Editing a minibinder against a fumarylacetoacetase-like protein

The target is a fumarylacetoacetase-like C-terminal domain-containing protein from a Marinimicrobia bacterium.

Target sequence: MKVTNIYAVGRNYASHAQEMGNPVLEEPIFFQKSSTCLSDNSVITLPPEREIHYELEIVASIGKGGSNITAEEAWRHVDGLCLGLDLTDRPLQHKFKEERLPWFLAKSFPGSAVITQFDLPDLSIWSRDFWLTLNSKEVQRSNMDQMLFDIPALIAYLSGRLPLTSGDIIYTGTPSGVGLLHQADELVLGLGEEIKGKFRVKSAVS

Starting minibinder sequence: NREELKKQLRAYRREMRRLHREAESALRDAIRRAGGFDGISEEEIYAIYAAFTKGTSKLKKKYRKILRKLQ

Predicted starting complex, target first:
């Protein structure tokens, strides 16, 4: 699978917006992660001297592209779902929010767009709780019905403003429980009772 | 009133879960008939998903004001 554009949405879970002290918005907030920052490597390499936070997210993959896709038609354009991590330089993001600047550089750095194996978009499975453990402690848990803007709404909104193309992926937001990553941290991502990914964190200080 | 808003948010979440379960039930029935998710025709899958999306859109519209206040 070849990823083309990486779109992400902020403030799509009320619990996370409240945790961060952000207003709950009427419209989604979109940003990009650079496609060169995509990683499915089981080792997450942290950039030096930056404070990087994990953000567990459902990631949708666009199969058939399009423009002006309606919400009712949106699932025709989704060929995969996975769990991913929207790795974030939190201090830099905070600075950009205060200065009303784009978040792009807080969200784009080597390996910052973490994905797991994409599965078929079977909603009987993907409606289950997704979760993240950090060093065997559960730190995030939610499900897709907690999204303020569900996947069809995100696709309709985005495709009304730009064409979606095959290979585009959309990080659909993170629930509460985000936090800082450290050297030697171990992450496990799961959906229901199934483990979807395991990652070990390594500092790039070398 | 915080207690009333929390009550409405719980009702919203309950209804959203019901819509998910209805879609899940329809999918499980289709999976059983087709011998797997891959065996279900595209038209049947997308009819189920379109109905689900119509329901969730309507529910989100009904609760839009509350969702902006508490979520």
């Amino acid at each position: 699978m070849k990823v083309t554009n990486i779109y992400a949405v902020g403030r799509n879970y009320a619990s996370h917006a409240q945790e961060m002290g952000n207003p709950v918005l009427e419209e989604p907030i979109f940003f990009q992660k650079s496609s060169t920052c995509l990683s499915d490597n089981s080792v997450i390499t942290l950039p030096p001297e930056r404070e990087i936070h994990y953000e567990l997210e459902i990631v949708a993959s666009i199969g058939k592209g399009g423009s002006n896709i309606t919400a009712e038609e949106a699932w025709r354009h989704v060929d995969g779902l996975c769990l991913g991590l929207d790795l974030t330089d939190r201090p830099l993001q905070h600075k950009f929010k205060e200065e009303r600047l784009p978040w792009f550089l807080a969200k784009s750095f080597p390996g910052s767009a973490v994905i797991t194996q994409f599965d078929l978009p079977d909603l009987s499975i993907w409606s289950r709780d997704f979760w993240l453990t950090l060093n065997s402690k559960e730190v995030q848990r939610s499900n897709m019905d907690q999204m303020l803007f569900d996947i069809p709404a995100l696709i309709a909104y985005l495709s009304g403003r730009l064409p979606l193309t095959s290979g585009d992926i959309i990080y659909t937001g993170t629930p509460s429980g985000v936090g800082l990553l450290h050297q030697a941290d171990e992450l496990v991502l799961g959906l229901g009772e199934e483990i979807k990914g395991k990652f070990r964190v390594k500092s790039a200080v070398s | 009133n915080r207690e009333e808003l929390k009550k409405q948010l719980r009702a919203y979440r309950r209804e959203m879960r019901r819509l998910h379960r209805e879609a899940e039930s329809a999918l499980r029935d289709a999976i059983r008939r087709a011998g797997g998710f891959d065996g279900i025709s595209e038209e049947e899958i997308y009819a189920i998903y379109a109905a689900f999306t119509k329901g969730t859109s309507k529910l989100k519209k009904k609760y839009r004001k509350i969702l902006r206040k508490l979520q």

Every structure and outcome described here comes from computational prediction, and none has been measured.

The first design changes histidine 20 to glycine and glutamate 43 to lysine. His20, in the binder's first helix, rests against target Ser127, Met144 and Asp145, while Glu43, in the second helix, forms a salt bridge with target Arg76. Against the starting design, the variant is predicted to bind more weakly. Neither new residue keeps a steady contact. Glycine has no side chain to offer, and lysine carries the same charge as Arg76, so either edit could be responsible. Both are dropped.

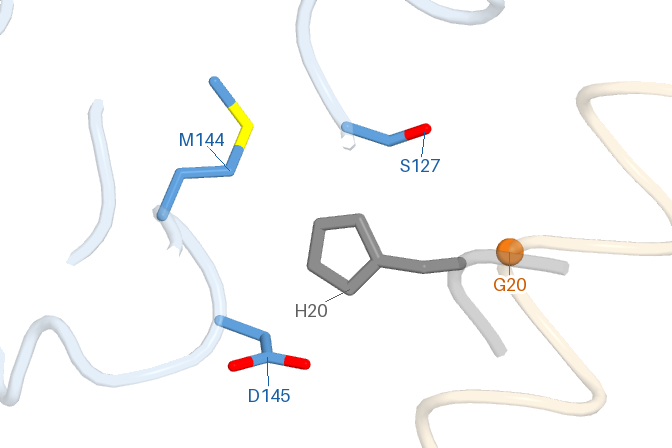
Histidine 20 (gray) to glycine (orange), with target Ser127, Met144 and Asp145 (blue). Only one of the repeated predictions is pictured each time, with dashes for its possible hydrogen bonds; some don't hold up in repeat predictions, and the text doesn't count them.

The next design changes lysine 60 to arginine. Lys60, in the second helix, hydrogen-bonds to the backbone of target Met147 and lies against Asp150. With this edit included, the binder is expected to outbind the starting design by a wide margin. Arg60 bonds to the target backbone at Met144, Asp145 and Met147 and forms a salt bridge with Asp150, while binder Tyr63 and Arg64 gain contact with target Leu148. Arginine's broad guanidinium group donates hydrogen bonds in several directions, which probably suits this acidic stretch and its backbone oxygens. This becomes the best design so far.

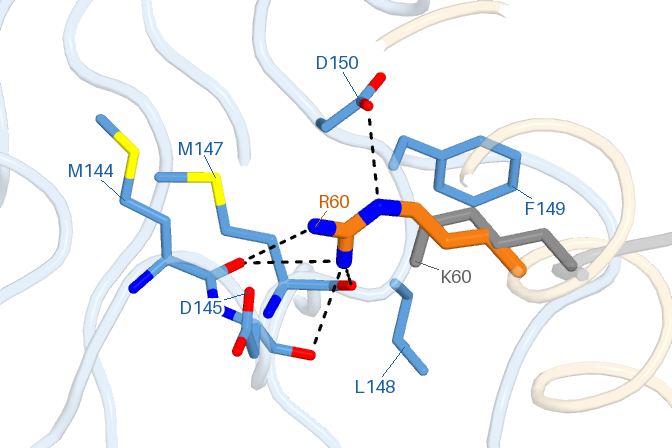
Lysine 60 to arginine, with target Met144, Asp145, Met147, Leu148 and Asp150.

Leucine 27 to tyrosine is then paired with arginine 60 to leucine. Leu27, in the first helix, nestles against target Leu123 and Ser124, and Arg60 holds the network just described. Upon these edits, the modelled complex forms less readily. Tyr27 touches target Asp122 instead, and Leu60 still meets Asp150 but cannot make arginine's polar bonds. Losing those bonds is a likely cost, though the tyrosine may contribute. Neither edit is kept.

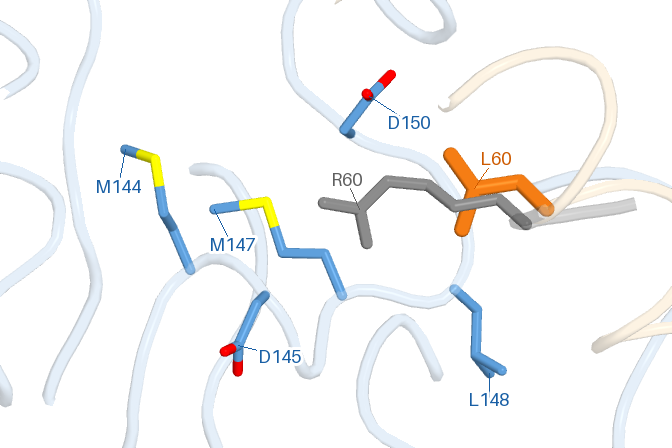
Arginine 60 to leucine, with target Met144, Asp145, Met147 and Asp150.

Another design changes tyrosine 46 to phenylalanine and arginine 60 to lysine. Tyr46, in the second helix, leans on target Trp75 and Arg76, while Arg60 links Asp150 and the nearby target backbone. For this variant, predicted affinity declines sharply. Phe46 keeps the same partners, but Lys60 lacks the salt bridge and the bond to Met144, and binder Arg64 lets go of target Leu148. Since arginine alone brought a large gain, its reversal is the likelier cause, suggesting that positive charge is not enough here. Both edits are discarded.

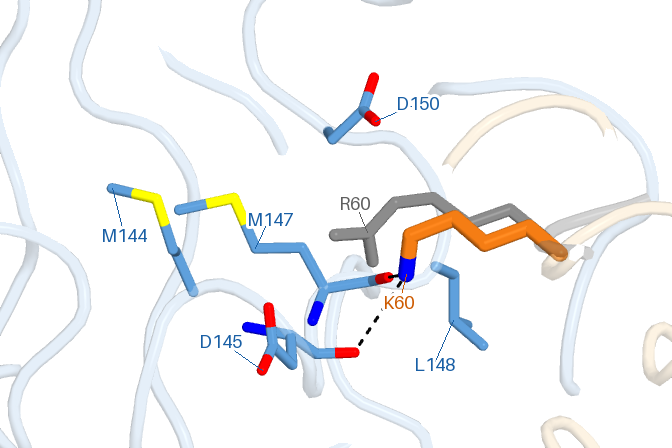
Arginine 60 to lysine, with target Met144, Asp145, Met147, Leu148 and Asp150.

Tyrosine 46 to isoleucine comes alone, replacing the ring that lies against target Trp75 and Arg76. The prediction marks this edit as roughly neutral for affinity. Ile46 touches both residues, binder Glu42 gains a salt bridge to Arg76, and binder Ala50 meets target Glu72. An aromatic ring seems unnecessary when another hydrophobic side chain covers the patch. Tyr46 stays.

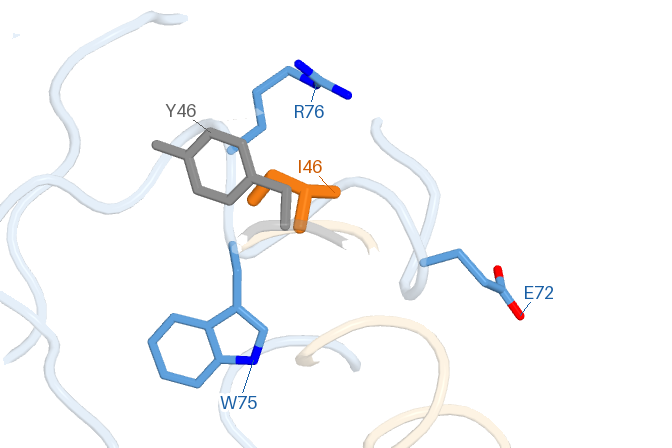
Tyrosine 46 to isoleucine, with target Glu72, Trp75 and Arg76.

Next is threonine 56 to valine, at a second-helix position that only grazes target Asp150. This variant and the best design so far are predicted to bind about equally. Valine is similar in shape and just as marginal to the interface, which suggests that threonine's hydroxyl contributes little. The edit is not carried forward.

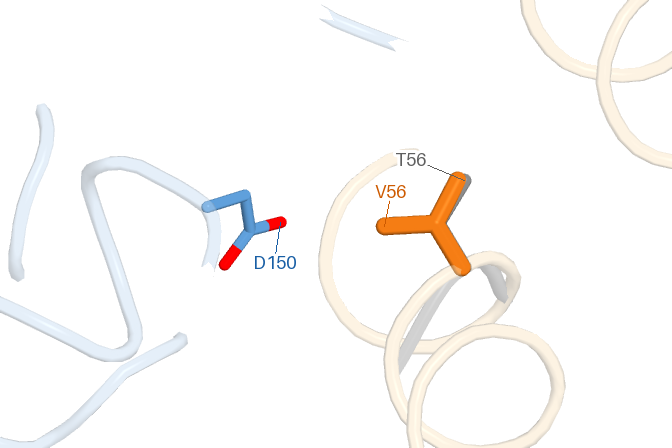
Threonine 56 to valine, with target Asp150.

The following design changes isoleucine 31 to tyrosine and tyrosine 46 to tryptophan. Ile31, in the first helix, brushes target Asp122 and Ser124, and Tyr46 covers target Trp75 and Arg76. With both edits included, the binder is expected to track the best design so far closely. Tyr31 finds no steady partner, and Trp46 keeps the existing ones. Contacts elsewhere are both gained and lost, perhaps cancelling out. Position 46 again appears tolerant, and neither edit is adopted.

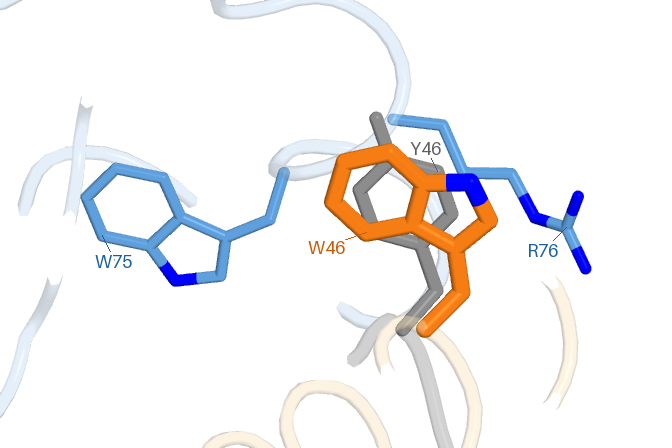
Tyrosine 46 to tryptophan, with target Trp75 and Arg76.

Tyrosine 12 to lysine and glutamate 24 to proline both fall in the first helix. Tyr12 hydrogen-bonds to the backbone of target Asp145, and Glu24 sits against target Ser124. Upon these edits, the complex is predicted to form far less readily. The binder cannot be placed reliably, so there are no new contacts to interpret. Proline lacks the backbone hydrogen that a helix needs and may distort this one, although the loss of Tyr12 could also matter. Both edits are dropped.

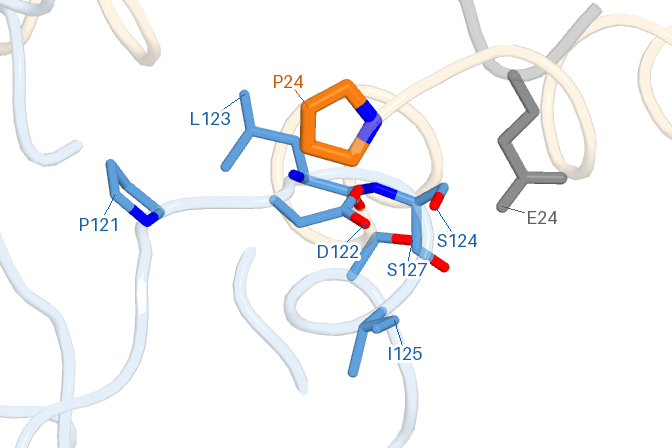
Glutamate 24 to proline, overlaid on the earlier design's pose, with target Pro121 through Ile125 and Ser127.

The next design changes histidine 20 to glutamate and alanine 26 to lysine. His20 now touches and hydrogen-bonds to target Asp145, while Ala26, in the same helix, has no steady target contact. For this variant, computed affinity improves. The contacts do not readily explain why: Glu20 puts a negative charge beside Asp145, and Lys26 has no lasting partner. Elsewhere, binder Ala50 meets target Glu72 and binder Arg68 bonds to the backbone of target Leu25, but some contacts with target Met144 and Asp145 disappear. Both edits enter the best design so far, with neither credited alone.

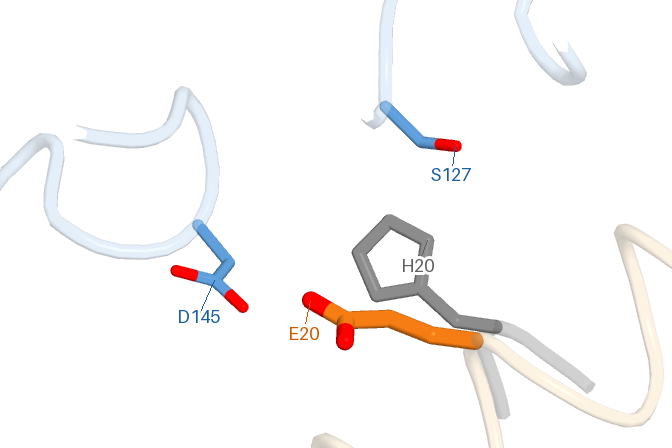
Histidine 20 to glutamate, with target Ser127 and Asp145.

Phenylalanine 37 to methionine comes with alanine 50 to histidine. Phe37, in the loop between the binder's helices, spreads over target Leu120, Pro121 and Asp122, and Ala50, in the second helix, touches target Glu72. The pair is predicted to be strongly affinity-reducing. Met37 retains only Asp122, His50 still meets Glu72, and binder Leu27 loses target Leu123 and Ser124. A flexible chain may cover this target loop less well than a flat ring, though histidine's added bulk could also shift the binder. Neither edit is kept.

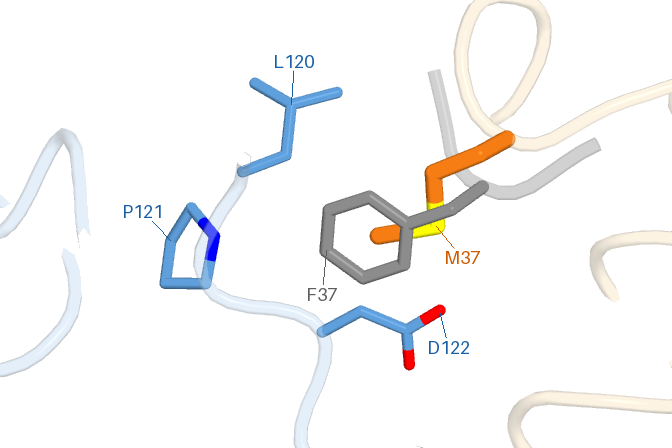
Phenylalanine 37 to methionine, with target Leu120, Pro121 and Asp122.

Another design changes isoleucine 31 to leucine and tyrosine 63 to leucine. Ile31 skims target Asp122 and Ser124, while Tyr63, in the second helix, rests on target Leu148. Compared with the best design so far, the variant is predicted to bind much more weakly. Leu31 has no steady contact, Leu63 scarcely reaches target Met147 and Leu148, and binder Leu27 and Phe37 lose contacts too. The smaller side chain at 63 may leave a gap, or the edit at 31 may unsettle its neighbours. Both are discarded.

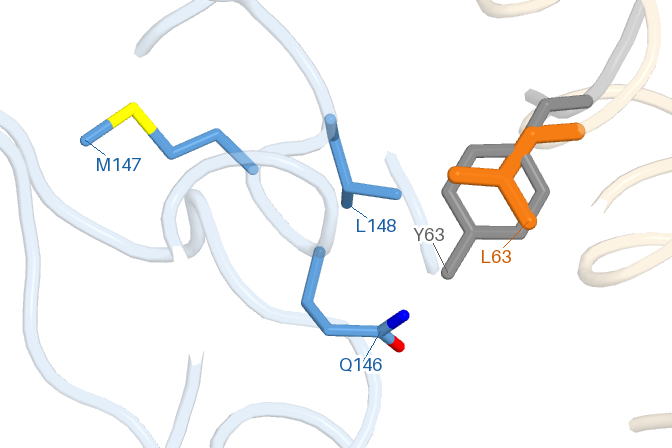
Tyrosine 63 to leucine, with target Gln146, Met147 and Leu148.

Glutamate 24 to asparagine is then combined with leucine 67 to phenylalanine. Glu24 touches target Ser124, and Leu67, late in the second helix, touches target Val24. With these edits in place, predicted binding stays close to that of the best design so far. Both positions keep their partners, while Asn24 adds a hydrogen bond to target Ser127 and Phe67 reaches target Ala14. Extra contacts evidently need not improve a design, and these edits are left behind.

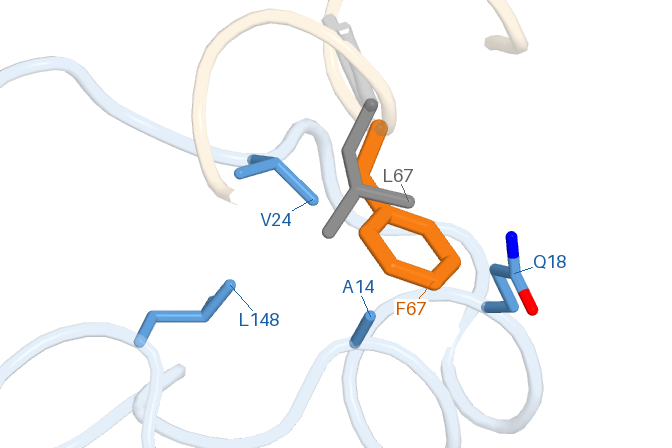
Leucine 67 to phenylalanine, with target Ala14, Gln18, Val24 and Leu148.

Lysine 54 to proline and arginine 64 to alanine both alter the second helix. Lys54 lightly touches target Glu72, while Arg64 lies against target Leu148 and Phe149 and bonds to the Leu148 backbone. Upon these edits, the modelled complex forms far less readily, and the binder's placement becomes uncertain. Proline may kink the helix, and alanine is too short to replace arginine's contacts, but the two effects cannot be separated. Neither edit is retained.

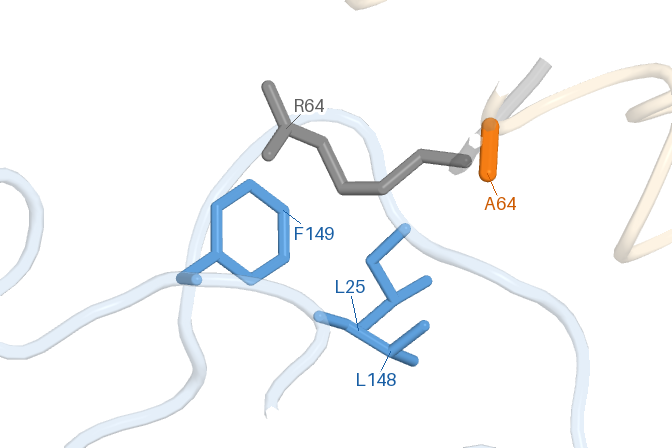
Arginine 64 to alanine, with target Leu25, Leu148 and Phe149.

The following design changes arginine 17 to lysine and glutamate 20 to arginine, both in the first helix. Arg17 has no steady target contact, and Glu20 sits against the like-charged target Asp145. For this variant, predicted affinity improves. Lys17 also lacks a partner, but Arg20 touches target Ser127 and forms a salt bridge with Asp145, which also gains a salt bridge from binder Arg60 and contact with binder Met16. Charge pairing plausibly helps, yet it is not the whole story, since glutamate here accompanied an earlier gain and neither edit is tested alone. This becomes the best design so far.

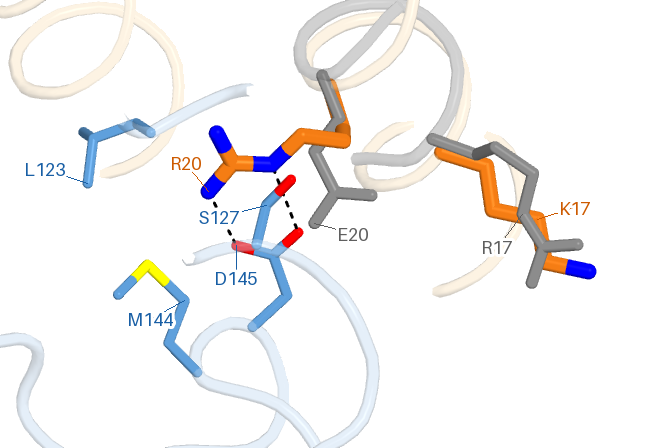
Glutamate 20 to arginine and arginine 17 to lysine, with target Leu123, Ser127, Met144 and Asp145.

Leucine 27 to methionine comes with aspartate 38 to proline. Leu27 fits against target Leu123 and Ser124, and Asp38, in the binder's connecting loop, just reaches target Leu120. The prediction marks this pair as affinity-reducing. Neither new residue holds a contact, and binder Phe37 comes away from target Leu120, Pro121 and Asp122. Proline may reshape the loop, or methionine may fit less snugly than branched leucine. Both edits are dropped.

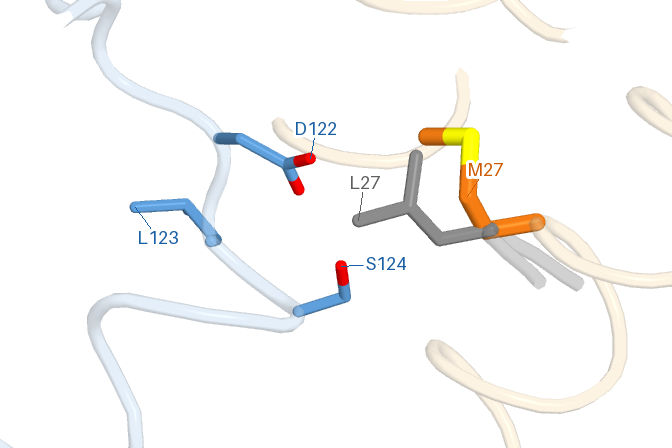
Leucine 27 to methionine, with target Asp122, Leu123 and Ser124.

Another design changes arginine 20 to glutamine and leucine 27 to arginine. Arg20 engages target Ser127 and Asp145, and Leu27 covers target Leu123 and Ser124. Against the best design so far, the variant is predicted to bind more weakly. Gln20 keeps Ser127 but loses the salt bridge. Arg27 forms its own with target Asp122, while binder Phe37 and Tyr49 lose contacts along that target loop. The new charge pair apparently does not repay these losses, and neither edit is kept.

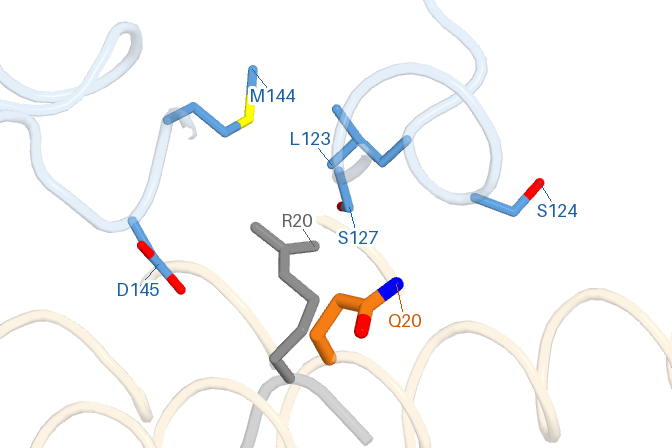
Arginine 20 to glutamine, with target Ser124, Ser127, Met144 and Asp145.

The best design overall carries arginine 17 to lysine, histidine 20 to arginine, alanine 26 to lysine and lysine 60 to arginine. It has a confidently modelled interface and is predicted to bind far better than the starting design.

Final sequence: NREELKKQLRAYRREMKRLRREAESKLRDAIRRAGGFDGISEEEIYAIYAAFTKGTSKLRKKYRKILRKLQ

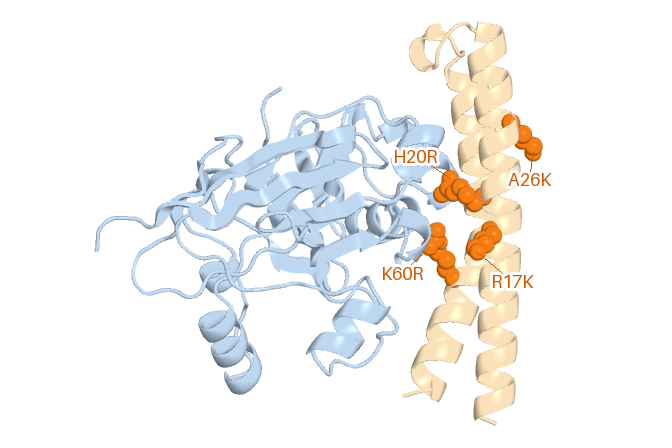
The final complex, with the target pale blue, the binder pale orange and side chains that differ from the start as orange spheres.

The predictions most clearly favor arginine at binder position 60, where it bonds to the target backbone and pairs with Asp145 and Asp150. With less certainty, because the edits came in pairs, they favor arginine at 20 beside target Asp145, leucine at 27 and phenylalanine at 37 along target Leu120 through Ser124, and tyrosine at 63 and arginine at 64 against target Leu148. Position 46 accepts several bulky hydrophobic side chains. Binder Tyr49, Thr53, Arg68 and Gln71 also line the interface, though no edit tests them. The predictions argue against prolines within the helices, lysine or leucine at 60, and edits that pull binder Leu27 and Phe37 away from the target, even in exchange for a new salt bridge.